Client: The target is a bacterial DUF2493 domain-containing protein: MPARVIVAGSRSFNDGAHLAWSLDRLLARLDQETIILSGGARGADTLGERYAVDRGLSLMREPADWDRYGRAAGMIRNQHMSFLASHLVAFWDGTSPGTRAMIEIARNDRLQVRVVPT

The starting minibinder is: MERRFSEFSREEIQRIIDKMERAAERKGENSEEARLLRELIRLLRRFAKPSPEADEQLYELAQIVAEAMAGASDIRRRIRALFEFFKRFLKR

This is the structural model for those sequences.
């Protein structure tokens, strides 16, 4: 059974080397095939997509549909990812409300959550 | 172009079902949407064989549940379409 891993974090997070180092270590310990899920936002989401491409991992993008759902689009997208996923890795500065909300959704859905301080 | 998900295992399907059950409970016991979701869950429990068609419908069902939890638009029509899909799987 593959690990379905959400990679999320701040839109301002730009340290791709830090993200890659963190994910390499985490995924090695999972010892499972991995599918990366991305919300398609700037920052950590985009870096996670690049990581998946660079490592030859399967990637699922779930961009928010702002035209269809307006202000609720981000929350709907995050909840959808959390229903389908098994893990969350969040690159979080401790203050971003969007990343806090993603972490809370994942914990409510009983995902395995790793928060990487940035 | 990519497949969004390749194949859900029986265990993954069960975890998605469990999340849907919690969502139905949160929507309200007298809600027509919750009643329809519970009927779909009963069908899914009888039909737990992974397939590419079922994967696509499970993906869509998870989206419908996310919309319901956010209080978004009327989802009744979409739930009924999924209901008819899974009924056909049982009749094949």
């Amino acid at each position: 059974m593959p690990a379905r891993v959400i990679v999320a974090g701040s839109r301002s997070f730009n340290d791709g080397a830090h993200l890659a180092w963190s994910l390499d270590r985490l995924l090695a310990r999972l010892d499972q095939e991995t599918i990366i899920l991305s919300g398609g936002a700037r920052g950590a989401d985009t870096l996670g997509e690049r990581y998946a491409v660079d490592r030859g991992l399967s990637l699922m993008r779930e961009p928010a549909d702002w035209d269809r759902y307006g202000r609720a689009a981000g929350m709907i997208r995050n909840q959808h990812m959390s229903f389908l996923a098994s893990h969350l890795v969040a690159f979080w500065d401790g203050t971003s409300p969007g990343t806090r909300a993603m972490i809370e959704i994942a914990r409510n859905d009983r995902l395995q959550v790793r928060v990487v301080p940035t | 172009m990519e497949r969004r998900f390749s194949e859900f295992s029986r265990e993954e399907i069960q975890r998605i079902i469990d999340k849907m059950e919690r969502a139905a409970e949160r929507k309200g016991e007298n809600s027509e949407e919750a009643r329809l979701l519970r009927e779909l869950i009963r069908l899914l429990r009888r039909f737990a064989k992974p397939s590419p068609e079922a994967d696509e419908q499970l993906y869509e069902l998870a989206q419908i549940v996310a919309e319901a939890m956010a209080g978004a638009s009327d989802i009744r029509r979409r739930i009924r379409a999924l209901f008819e899909f899974f009924k056909r799987f049982l009749k094949r």

Consultant: All structures and binding changes here are computed predictions, not lab measurements.

Client: Binder Y59 hydrogen-bonds to target E62 and H80 and rests against L84. Does Y59R reduce binding to the target?

Consultant: Yes, predicted binding drops sharply, with no reliable placement for the binder. Arginine may poorly replace the ring's packing. The starting design remains the current lead.

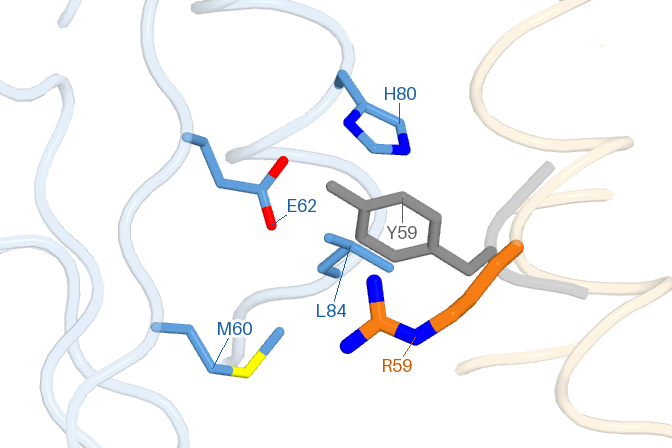
Y59R beside target E62, H80 and L84, with the old side chain gray, the new one orange and target residues blue. Throughout, dashed lines are the polar contacts of just the one model drawn; some don't hold up in repeat predictions, and the text doesn't count them.

Client: Binder A72 grazes target I76, and binder R78 sits near the like-charged target R68. Any binding benefit from A72L with R78Q?

Consultant: None. The pair is a large predicted liability and docks uncertainly. Any relief of charge repulsion seems outweighed, though either change could be responsible.

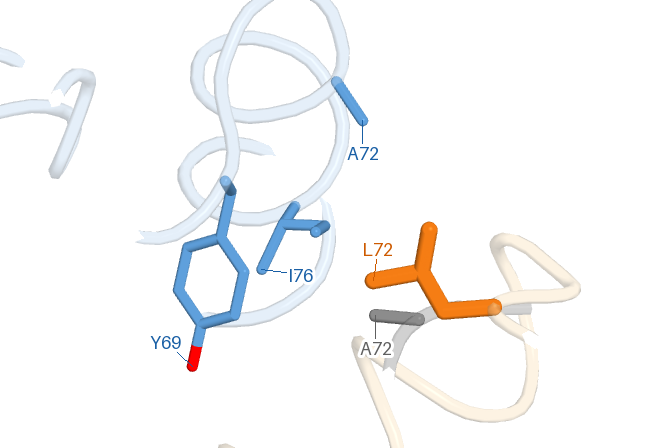
A72L near target Y69, A72 and I76.

Client: Binder loop residue F8 lies against target R4 and L84, while binder E11 brushes target M1. Should F8G with E11D go into the affinity-maturation round?

Consultant: No; they seem to undermine modelled binding severely, leaving no dependable complex. Glycine removes the ring and may loosen the loop, but E11D could contribute.

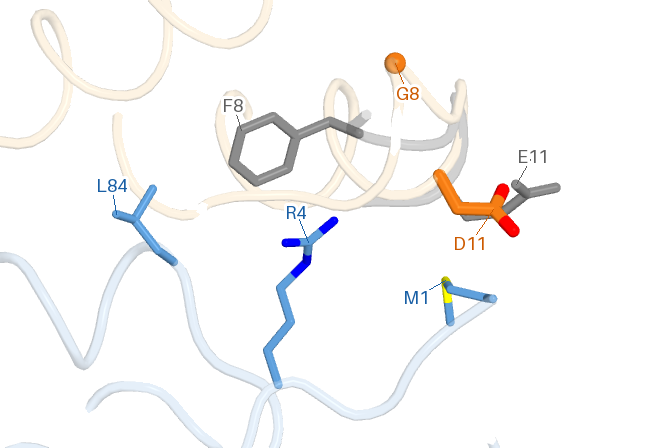
F8G and E11D overlaid on the earlier pose, near target M1, R4 and L84.

Client: Binder E12 forms a salt bridge with target R4 and touches M1; binder M69 has no lasting contact. Does E12H with M69Q reduce binding?

Consultant: Yes, greatly, in a prediction that finds no settled arrangement. Losing the salt bridge is a plausible cause, though it isn't isolated.

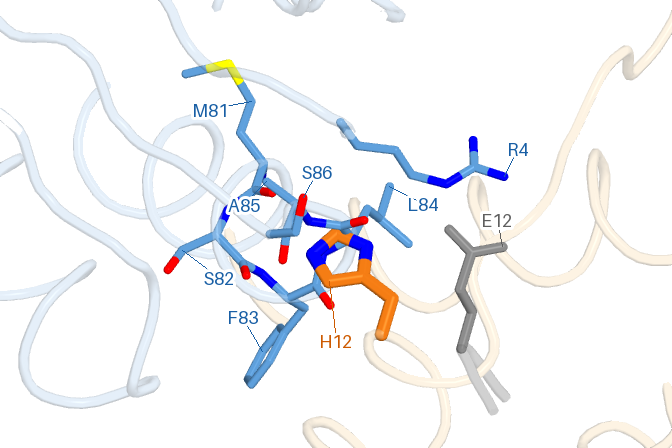
E12H overlaid on the earlier pose, near target R4, L84 and A85.

Client: In binder helix 3, E67 hydrogen-bonds to target Y69 and leans on it. Any binding benefit from E67M?

Consultant: None. In this candidate it's a major predicted liability, and the docking becomes unreliable. The starting interface may depend on that hydrogen bond.

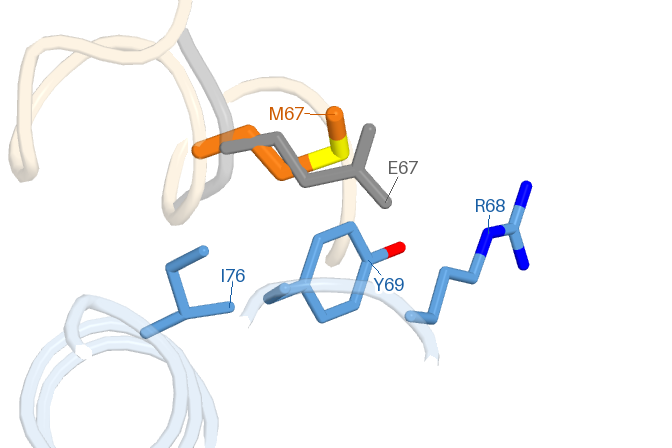
E67M beside target R68, Y69 and I76.

Client: Back to binder F8, against target R4 and L84. Should F8Y go into the maturation round?

Consultant: No; it seems to undermine predicted binding badly, with no clear binding mode. The added hydroxyl may be hard to accommodate there.

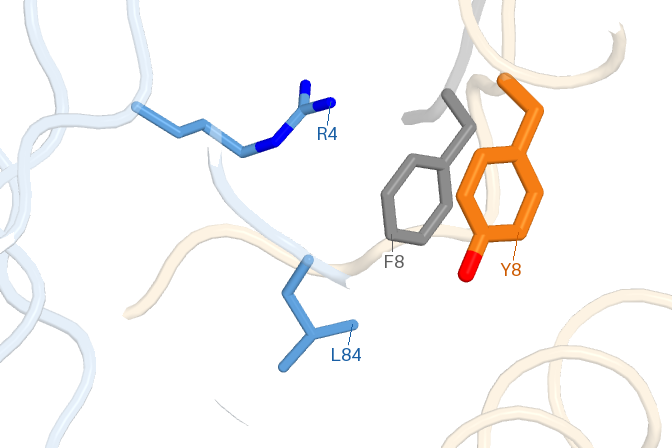
F8Y beside target R4 and L84.

Client: Q63, in binder helix 3, touches target H80 and hydrogen-bonds to it. Does Q63R reduce binding?

Consultant: No, it greatly increases predicted binding, and this candidate becomes the current lead. R63 meets H80 without the hydrogen bond. Binder I16 and M20 now reach target F83, while binder F5 leaves target L84. The gain may come from better burial of the F83 ring.

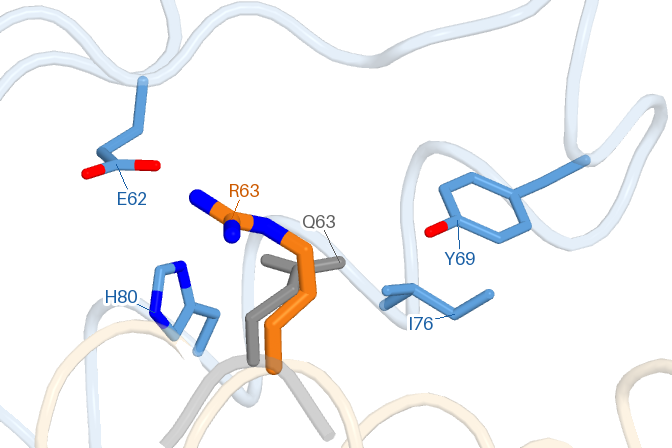
Q63R among target E62, Y69, I76 and H80.

Client: Binder A66 nestles against I76, Q79 and H80 on a target helix. Any benefit from A66I?

Consultant: None. It's a large computed liability, without a trustworthy fit. Branched isoleucine probably needs more room than these closely packed helices allow.

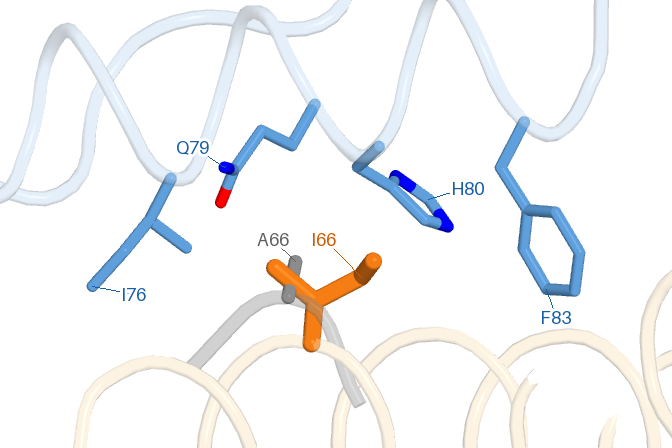
A66I against target I76, Q79, H80 and F83.

Client: Binder A62 touches target F83; binder E67 hydrogen-bonds to target Y69 and now meets I76. Should A62Q with E67W go forward?

Consultant: No; expected binding falls steeply, and the binder's position is uncertain. Both changes add bulk, so either could crowd the interface.

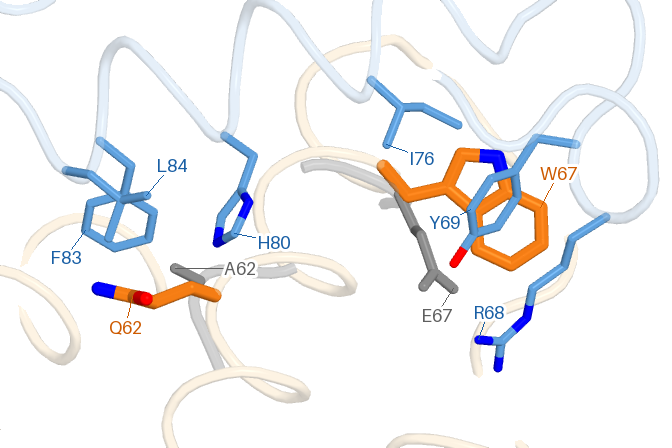
E67W and A62Q near target Y69, I76 and F83.

Client: Binder E7 skims target R4. Binder Y59 lies against target H80 and L84, its backbone hydrogen-bonding to H80. Does E7D with Y59K reduce binding?

Consultant: No, predicted binding holds, and the current lead stays. K59 keeps the backbone bond but loses the packing, while D7 gains a backbone hydrogen bond to R4. These effects may offset each other.

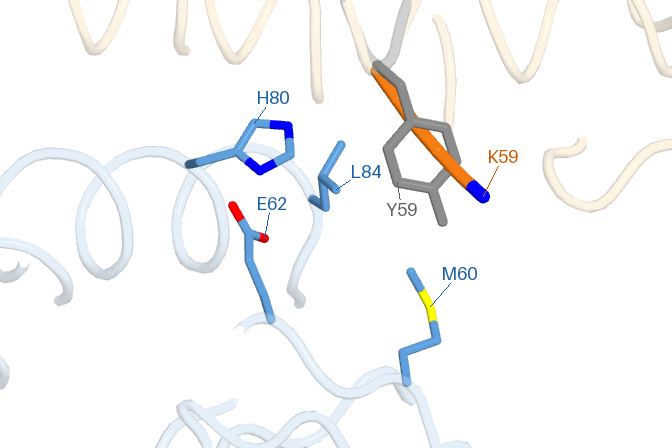
Y59K near target M60, E62, H80 and L84.

Client: Binder R3 has no persistent contact, and F8 now rests only on target R4. Any binding benefit from R3K with F8L?

Consultant: No predicted benefit, no harm, so neither is kept. K3 stays unengaged, L8 only grazes R4, and binder I16 loses target F83. Leucine may preserve enough of phenylalanine's nonpolar character.

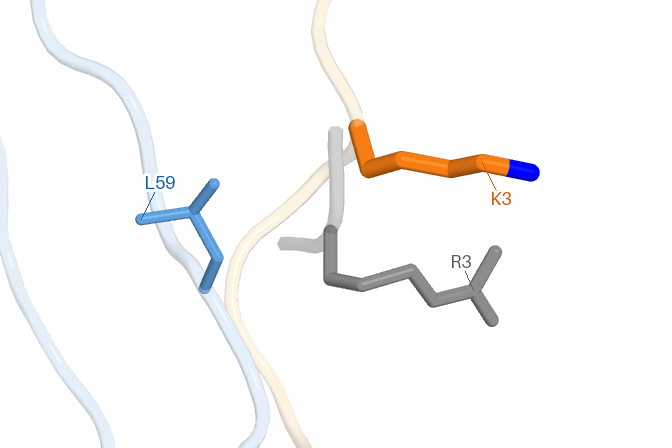
R3K near target L59.

Client: Binder M1 has no regular partner on the target. Should M1F go into the maturation round?

Consultant: Optional; modelled binding seems unaffected, probably because F1 finds no partner either. The current lead keeps methionine.

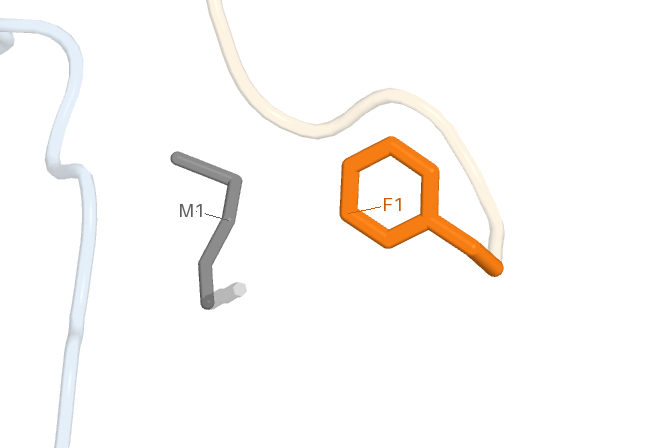
M1F with the old binder overlaid on the new pose and no target residue close enough to draw.

Client: Binder R63 contacts target H80, and binder R78 remains near target R68. Does R63H with R78A reduce binding?

Consultant: Yes, predicted binding is far weaker, with no convincing complex. Shorter histidine may undo arginine's advantage, but removing R78 could also matter.

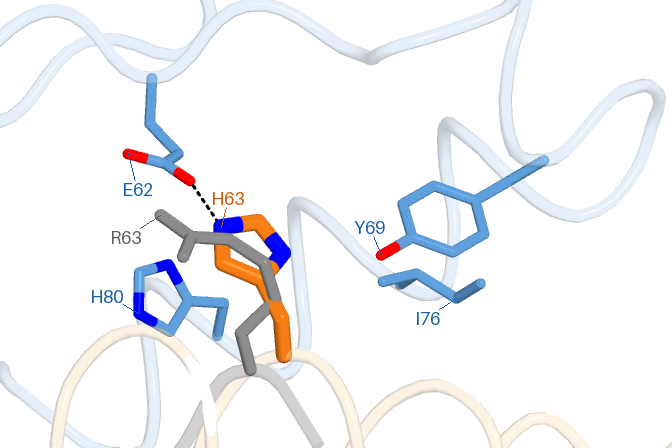
R63H among target E62, Y69, I76 and H80.

Client: Binder loop residue E7 makes only glancing contact with target R4. Any benefit from E7L?

Consultant: None. It's a serious predicted liability, leaving the docking unresolved. A negative charge near R4 may matter more than that light contact suggests.

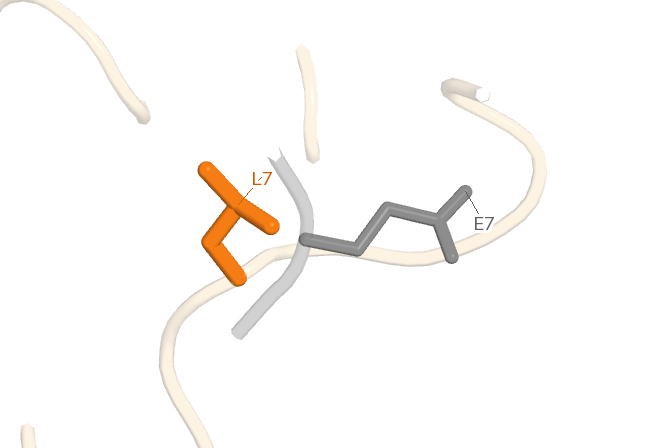
E7L, with no target residue close enough to draw.

Client: Binder E2 has no stable contact, while A23 in helix 1 touches target F83. Should E2L with A23L go forward?

Consultant: No; they seem to undermine computed binding heavily, and no credible placement emerges. Leucine at 23 may crowd F83, although E2L can't be cleared.

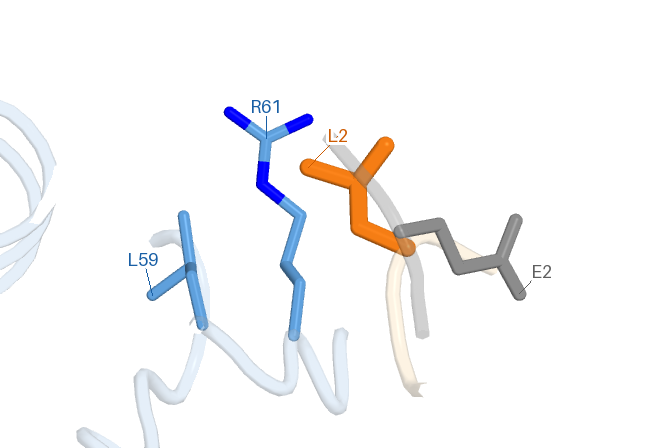
E2L near target L59 and R61.

Client: Binder Y59 still sits against target H80 and L84. Does Y59W reduce binding?

Consultant: Yes, by a large predicted margin. W59 contacts target M60 and L84 but loses H80, including the backbone bond. Binder A23 and E67 also lose target F83 and I76, respectively. The bigger ring probably disturbs how the helices sit.

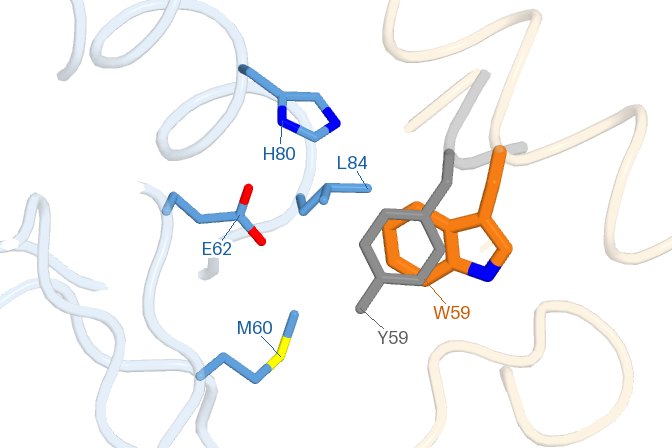
Y59W among target M60, E62, H80 and L84.

Client: K19, in binder helix 1, hydrogen-bonds to the backbone of target S82, F83 and A85, and lies against F83 and D109. Any binding benefit from K19L?

Consultant: None. It's a severe predicted liability, with no well-defined complex. Lysine likely caps the exposed carbonyls at the end of the target helix, which leucine cannot do.

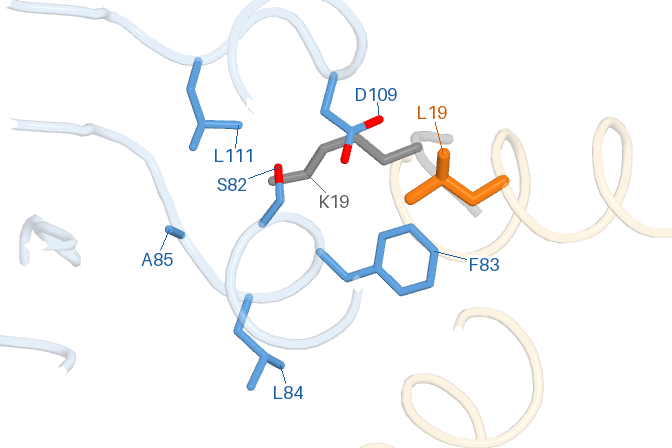
K19L near target S82, F83, A85 and D109.

Client: Binder K27 has no consistent contact; binder E67 hydrogen-bonds to target Y69 and touches I76. Should K27L with E67M go into the maturation round?

Consultant: Yes; they seem to boost predicted binding, and this candidate becomes the current lead. L27 stays unengaged, and M67 lies against Y69 and I76. Binder E7 gains a salt bridge to target R4, and binder R78 hydrogen-bonds to Y69, perhaps replacing the bond from E67. Since E67M alone hurts the starting design, its effect may depend on Q63R, K27L or both.

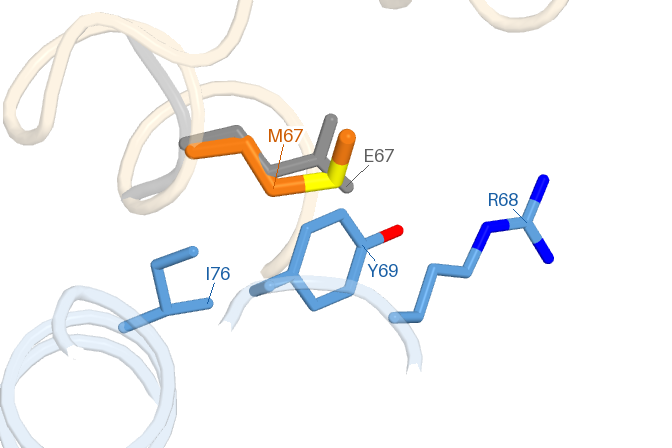
E67M beside target R68, Y69 and I76.

Client: Binder loop residue P50 makes no sustained contact, and R63 rests on target H80. Does P50K with R63F reduce binding?

Consultant: Yes, predicted binding falls greatly. K50 remains unengaged, and F63 touches target Y69, I76 and H80, but the binder shifts and its E7 and F8 lose interactions with target R4. The extra packing may cost that anchor, though losing proline could also contribute.

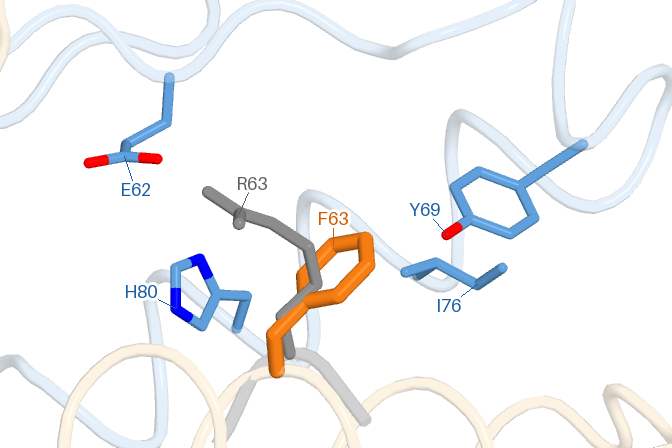
R63F among target E62, Y69, I76 and H80.

Client: Which candidate is best overall?

Consultant: The one carrying K27L, Q63R and E67M, with a confidently modelled interface and far better predicted binding than the start: MERRFSEFSREEIQRIIDKMERAAERLGENSEEARLLRELIRLLRRFAKPSPEADEQLYELARIVAMAMAGASDIRRRIRALFEFFKRFLKR

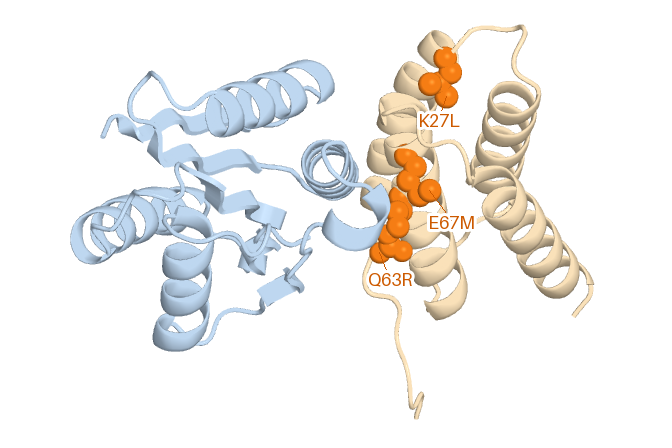
The final complex, with the target pale blue, the binder pale orange and side chains that differ from the start as orange spheres.

Client: What does this target want from a binder?

Consultant: The predictions favor nonpolar cover for target F83, supplied by binder I16, M20, A23, A62, V65 and M69. They favor a small residue at binder 66, against the target helix, and possibly at 23 and 62. Binder R63 and Y59 suit target H80, while binder M67 suits target Y69 and I76 when R63 and L27 are present.

Around that core, they favor binder K19 for the target backbone, acidic residues at binder 7 and 12 and a nonpolar one at 8 for target R4, and probably binder R78 for target Y69. In the binder, they argue against leucine at 7 or 19, tyrosine at 8, arginine or tryptophan at 59, and extra bulk at 66.